Variants of a minibinder against a Nocardia DUF3558 domain-containing protein

The target was a DUF3558 domain-containing protein from Nocardia, possibly a single domain of it.

Target sequence: MRTADFVRAMLATAAATALVTGCTSGTEESTTGTAAPTTAGLIEVFNPCTGLPDRVLTEVGLNPATKTIVTDAPEAESSWRVCGWRTPDDLIRVDILSTSHTLDEARSNENLVQKVETTVGSRPALRSYDKSETDGRSCYISMGAEQGMFEIGASWFEEDGWTRDICELSSEFAAALDPHLPK

Starting binder: MSPIEKIMEILDKGEESDEEKTAQIEKIKGKPDPKLKEYKKYKKQQKKVAKKQYRKILSFELAGLQ

Predicted structure:
């Protein structure tokens, strides 16, 4: 029953390729329009995954070989592009969150806690913790930008070696990255 | 080819999911390799960080829904 159907389907497939997969033969994947379904007209935010040269990453104290793409949606519609790297000693991970959401949205976001207004270069900025992680492992600096904002998150990678305030580290990375980010 | 070189080759393939890559790496059986242990720690930390960043993204998207 099912075996006989499989045998006939196999023969039909061999004899009538146009029957089963004809639409996929060759032309279908001029998917440039489809596979790169560009979200043209969607929000255009800086891509930290491709927009920061290795020399800049090294200069600010990050190892370019440790790049981790969280999401960068290079042709898509995303209001978020996010990449991270580790320091050469692997003690710290730094994430750069590029978004069209604004600093005012960060100010009113209840999932950000212990918020402190600050400044990075000439940018208004907000220092905060994620509500789900207030043990000093991670700290975020949200920085105003014309596109919306950038958020620099520094996190301790190991369980020990927490020799400094993680917010001090996040602020130092934010200051170092600031000149290399779009206004 | 050393186990590390095999793992690097698996990682460089772009079309496979993380789960598929993990399964292939698990099949590279053998003696505990310090670099393999370090890689597994690194992948675990990457998933943990990715989950945190997705939670951050959601917190902004859900707040916008009011």
């Amino acid at each position: 029953m099912r075996t006989a159907d499989f045998v006939r389907a196999m023969l039909a497939t061999a004899a009538a390729t146009a029957l089963v997969t004809g639409c996929t033969s060759g032309t279908e994947e001029s998917t440039t329009g489809t596979a790169a379904p560009t979200t043209a007209g969607l929000i255009e935010v800086f891509n930290p995954c491709t927009g920061l040269p290795d020399r800049v990453l090294t200069e600010v104290g990050l190892n370019p070989a440790t790049k981790t793409i969280v999401t960068d949606a290079p042709e898509a519609e995303s209001s978020w592009r996010v990449c991270g790297w580790r320091t050469p000693d692997d003690l710290i991970r730094v994430d750069i969150l590029s978004t069209s959401h604004t600093l005012d949205e960060a100010r009113s976001n209840e999932n950000l806690v212990q918020k402190v207004e600050t400044t990075v270069g000439s940018r208004p900025a907000l220092r905060s913790y994620d509500k789900s992680e207030t043990d000093g492992r991670s700290c975020y600096i949200s920085m105003g930008a014309e596109q919306g904002m950038f958020e620099i998150g520094a996190s301790w990678f190991e369980e020990d070696g927490w020799t400094r305030d993680i917010c001090e580290l996040s602020s130092e990375f934010a200051a170092a990255l600031d000149p290399h980010l779009p206004k | 080819m050393s186990p590390i070189e095999k793992i690097m080759e698996i990682l460089d393939k772009g079309e496979e999911s993380d789960e598929e890559k993990t399964a292939q790496i698990e099949k590279i059986k053998g003696k505990p390799d310090p670099k393999l242990k370090e890689y597994k720690k690194y992948k675990k930390q990457q998933k943990k960080v990715a989950k945190k960043q997705y939670r951050k993204i959601l917190s902004f998207e859900l707040a916008g829904l009011q």

All structures and outcomes described here are computed predictions, plausible but untested by experiment.

The first variant, K35N/Y42W/Q46D, was predicted to bind better than the starting binder. Binder Q46 had hydrogen-bonded to target T68, whereas D46 formed salt bridges with target R86 and R93 and lay against F157. W42 lost the tyrosine's hydrogen bond but covered target T68 and I69, and N35 also reached I69. Placing an acid beside two arginines plausibly helped, although no mutation was tested alone. This variant became the working design.

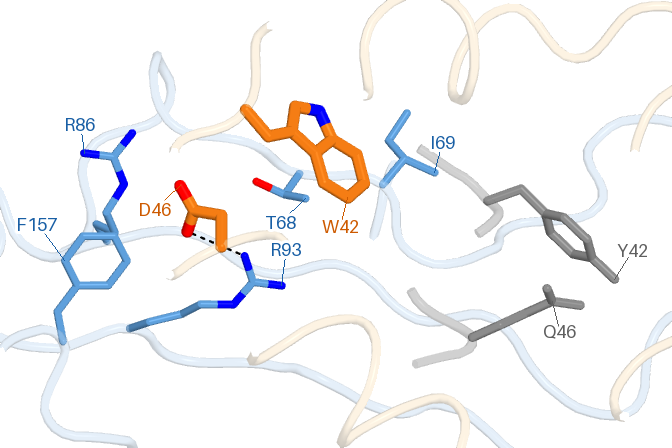
Y42W and Q46D near target T68, I69, R86, R93 and F157, with the old binder laid onto the new pose, old side chains gray, new ones orange and target residues blue. These views use one predicted model apiece and draw its polar contacts as dashes; the text follows the consensus of the predictions, so the two can differ.

A50M/F60K was expected to reduce affinity greatly and was dropped. Binder A50 had rested on target V70, and F60 had nestled among target W80, H101, E105, A106 and M149. The variant could not be placed reliably on the target. Burying a lysine charge in that partly hydrophobic pocket may have been costly, or the larger methionine may have crowded V70.

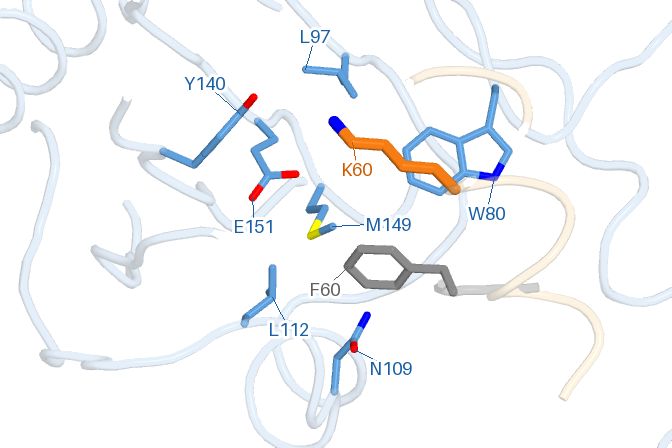
F60K laid onto the earlier pose, among target residues including W80, L112, Y140 and M149.

W42G/Y54F was predicted to be deleterious and was not kept. Glycine gave up the tryptophan's contacts with target T68 and I69, and it also tends to destabilize helices. Binder F54 still touched target V70 and added T71, but without a hydroxyl it lost the hydrogen bond to the V70 backbone. Either loss could have been responsible.

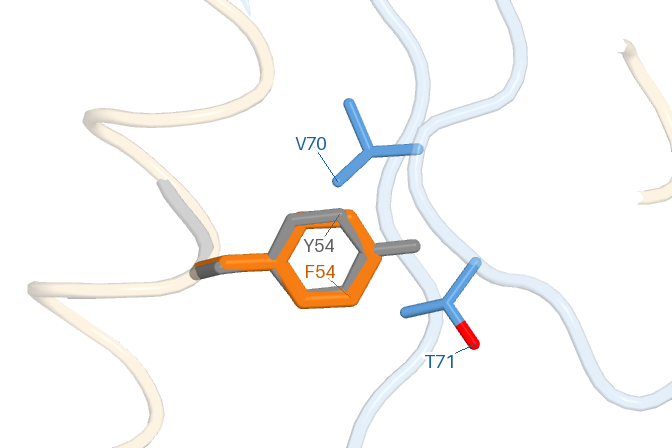
Y54F beside target V70 and T71.

N35L/Q53E was expected to enhance affinity, and both mutations entered the working design. Binder residue 35 moved from target I69 to T71. E53 gained a hydrogen bond to target Y140, while bringing its negative charge close to D95. The whole binder also shifted, letting W42 hydrogen-bond to the target V70 backbone and R55 to target S132, so the benefit may have come from the new pose.

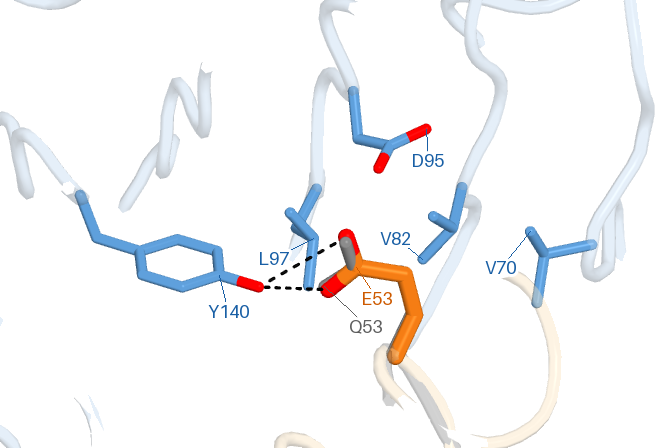
Q53E among target V70, V82, D95, L97 and Y140.

For W42Q/K56R, the predicted effect was neutral, and the working design stayed as it was. Binder R56 preserved the lysine's salt bridge with target E151 and its contact with Y140, adding a hydrogen bond to S128. Q42 bonded to the target backbone at I69 instead of V70. Each new side chain apparently did much the same job as the old one.

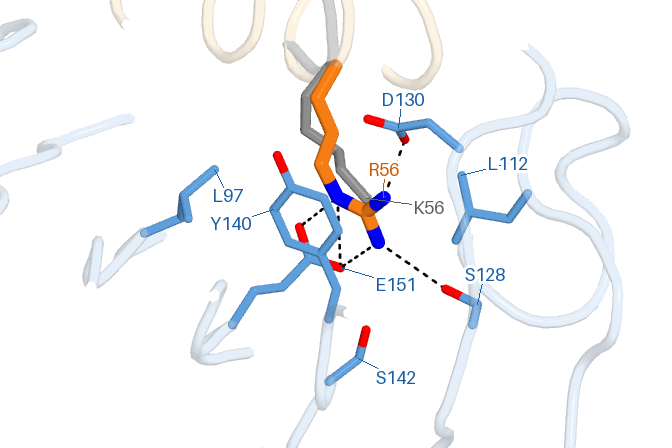
K56R with target residues including L112, S128, Y140 and E151.

K56H/F60N was predicted to bind about as well as the working design and was not adopted. Binder H56 replaced the salt bridge to target E151 with a hydrogen bond. Of the target residues around the phenylalanine, N60 retained only W80. New contacts, from binder I4 to target N111, E61 to H101 and A63 to N109, may have compensated. An aromatic ring at 60 thus appeared dispensable in this combination.

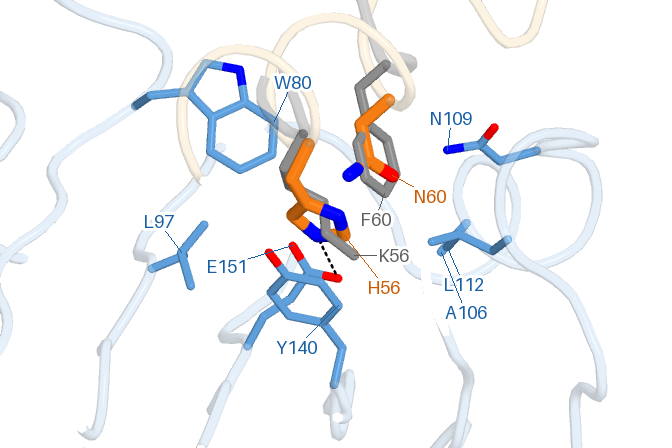
F60N and K56H near target W80, A106, L112, Y140 and E151.

E38Y/W42Y was predicted to be beneficial and was carried forward. Binder E38 had hydrogen-bonded to target T71 but sat near the like-charged D72. Y38 removed that repulsion, lay along target T71 and A73, and hydrogen-bonded to E77. The restored Y42 traded the bond to the target V70 backbone for one to D72, and binder K37 gained a salt bridge with target E77. Uncharged rings bearing hydrogen-bond donors seemed to suit this acidic loop, though their separate contributions were unknown.

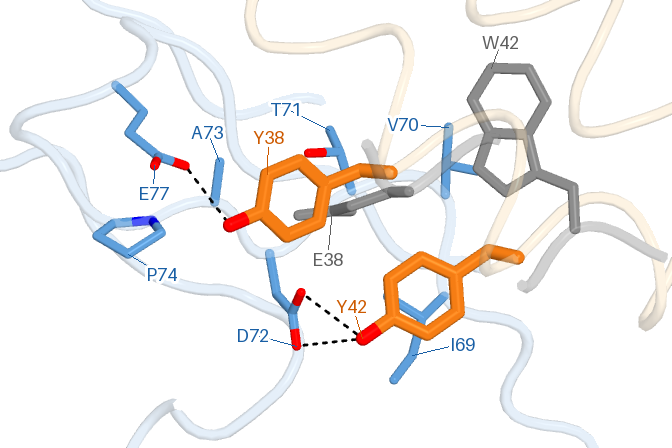
E38Y and W42Y along target I69 through P74, with E77.

With L35K/K56I, the binder was predicted to bind much worse, and neither mutation was retained. Binder I56 still touched target L97 and Y140 but could not pair with E151. K35 stayed against target T71 and lost S78, while the salt bridge from binder K37 to target E77 disappeared. Lysine, arginine and histidine at 56 had all offered E151 a polar partner, so removing it was a likely cost, possibly compounded by L35K.

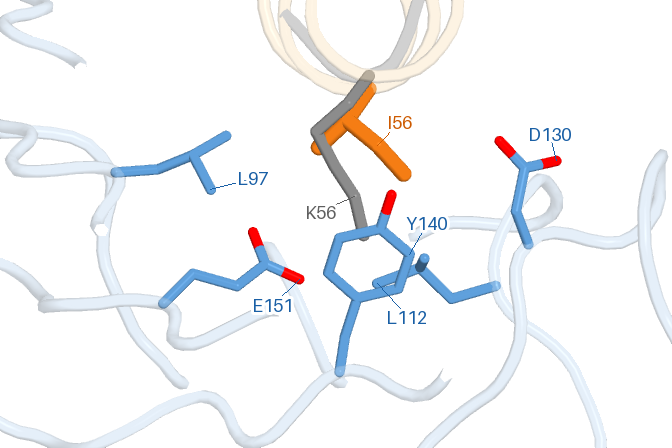
K56I among target L97, L112, D130, Y140 and E151.

K37H/I57W was expected to reduce affinity and was set aside. Binder I57 had touched only target W80, whereas tryptophan also reached V70, T71 and V82. However, H37 lost the salt bridge to target E77, and binder Q45 lost its hydrogen bond to the target I69 backbone. The added bulk either failed to make up for these losses or itself disturbed the fit.

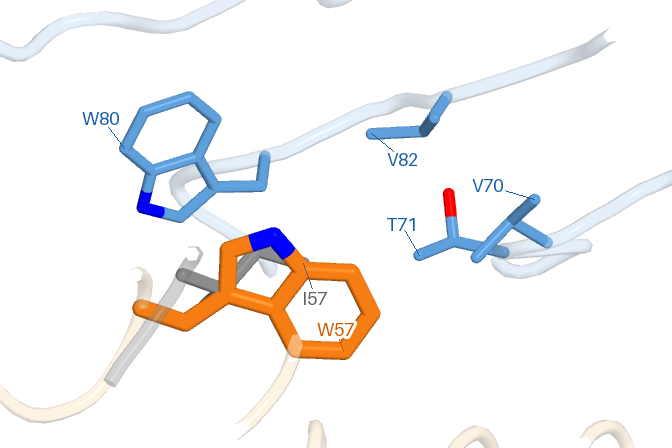
I57W beside target V70, T71, W80 and V82.

K52F/R55Q was predicted to be strongly deleterious, leaving the working design unchanged. Binder K52 had hydrogen-bonded to target S155 and leaned on Y140, but F52 merely rested against E133. R55 had formed a salt bridge with target D130 and a hydrogen bond with S132, which Q55 only grazed. This patch of acids and serines probably preferred long, positively charged donors.

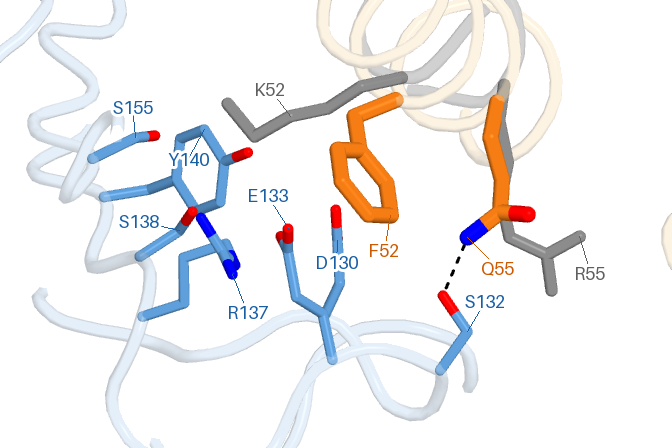
K52F and R55Q near target D130, S132, E133, Y140 and S155.

A large loss of affinity was also expected for P34R/Y38I/Y42R, which was discarded. Binder P34 had touched target E77, while Y38 and Y42 had hydrogen-bonded to target E77 and D72, respectively. No dependable pose emerged for the variant. Removing both tyrosines may have undone the fit along the loop, despite the addition of arginines near its acids.

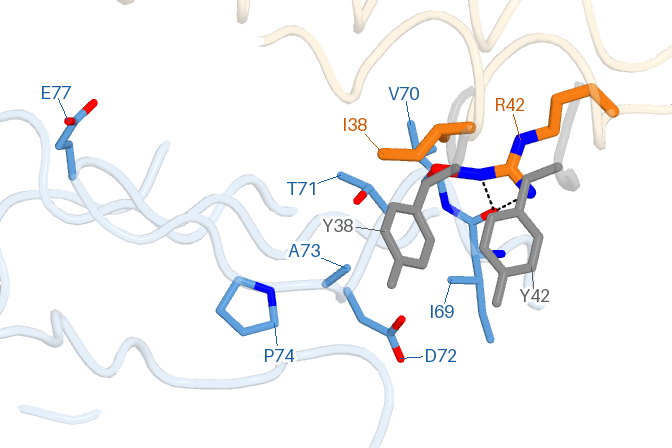
Y42R and Y38I with target I69 through P74 and E77.

P34N/E53Q was predicted to bind better and became the working design. Binder Q53 gave up the glutamate's bond to target Y140 but replaced the repulsion with D95 by a hydrogen bond. N34 only brushed target A73, while binder Y38 left target E77 and spread over D72 and P74. Relief of charge repulsion was a reasonable explanation, but the opposite mutation, Q53E, had earlier been part of a predicted gain. The preference at 53 may therefore have depended on the pose, or the accompanying mutations may have mattered more.

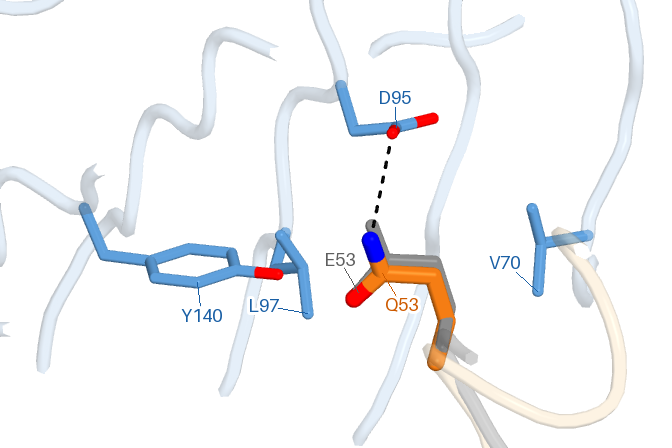
E53Q among target V70, D95, L97 and Y140.

Y38K/K48M was expected to reduce affinity sharply and was not carried forward. Binder Y38 had covered target T71, D72, A73 and P74, whereas lysine made only glancing contact with T71 and A73. Binder residue 48 had no lasting target contact before or after. Lost packing at 38 was the likelier cause, although an effect of M48 on the binder itself could not be excluded.

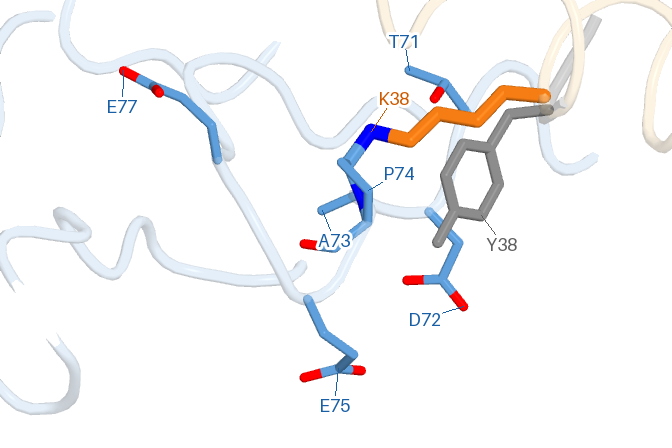
Y38K beside target T71 through E75 and E77.

The variant K37R/Y38L was predicted to bind worse and was dropped. Binder K37 had by then formed a salt bridge with target E75, but arginine, despite its charge, only skimmed P74. L38 kept just target A73 from the tyrosine's contacts. Leucine seemed a poor substitute for the broad ring, though the lost salt bridge may have mattered as much.

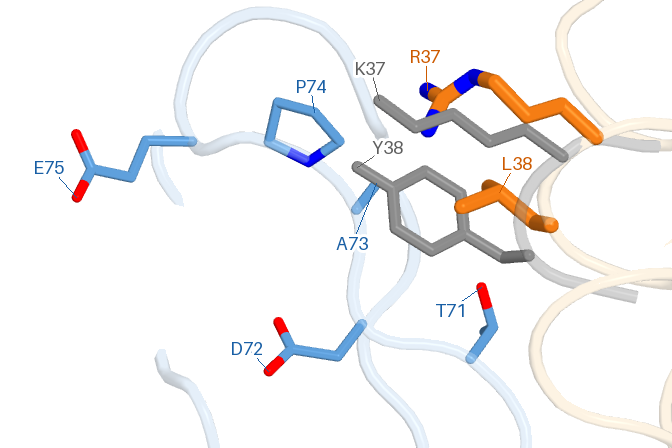
Y38L and K37R along target T71 through E75.

Y38E/V49I was expected to leave affinity about unchanged and was not adopted. Binder E38 again sat near the negative charge of target D72, but it hydrogen-bonded to T71 and to the backbone of D72 and A73. Those bonds may have offset both the repulsion and the loss of the ring. I49 touched target R93 as valine had, and binder Y54 lost its hold on target T71.

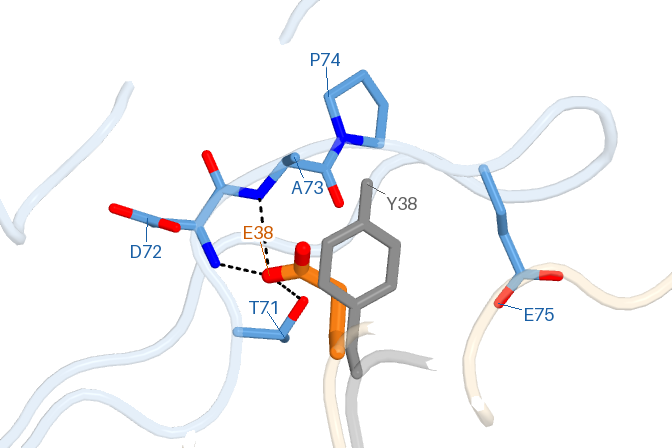
Y38E next to target T71, D72, A73, P74 and E75.

The best design overall was the working design that followed P34N/E53Q. It differed from the start by P34N/K35L/E38Y/Q46D, since positions 42 and 53 had returned to their original residues. Its interface was modelled with confidence, and it was predicted to bind far better than the starting binder.

Final binder: MSPIEKIMEILDKGEESDEEKTAQIEKIKGKPDNLLKYYKKYKKQDKKVAKKQYRKILSFELAGLQ

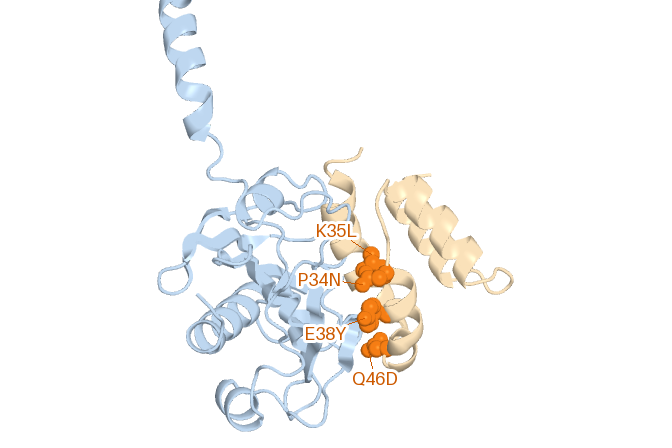
The final complex, with the target pale blue, the binder pale orange and side chains that differ from the start as orange spheres.

Along target residues 68 to 75, the predictions favored side chains that combined packing with hydrogen bonding. Binder tyrosines at 38, 42 and 54 covered this strand and loop, Q45 bonded to the target I69 backbone, and K37 paired with target E75. Glutamate was tolerated at 38, as were tryptophan and glutamine at 42. Variants with lysine, leucine or isoleucine at 38, or glycine or arginine at 42, fared worse. N34, L35 and D46 arrived in beneficial variants but held no steady contacts in the final model, so their roles remained uncertain.

Across the target's sheet and neighboring loops, the predictions favored polar partners for acids and serines: binder K52 for target S138 and S155, Q53 for D95 in the final pose, and lysine or another hydrogen-bond donor at 56 for E151. Beside these, binder V49 lay on target R93, I57 and F60 met target W80, S59 bonded to target N109, and E61 to target W80 and H101. The predictions argued against hydrophobic replacements at 52 or 56, loss of R55, tryptophan at 57 and lysine at 60, although asparagine at 60 was tolerated. Because every variant combined mutations, each of these preferences remained an inference.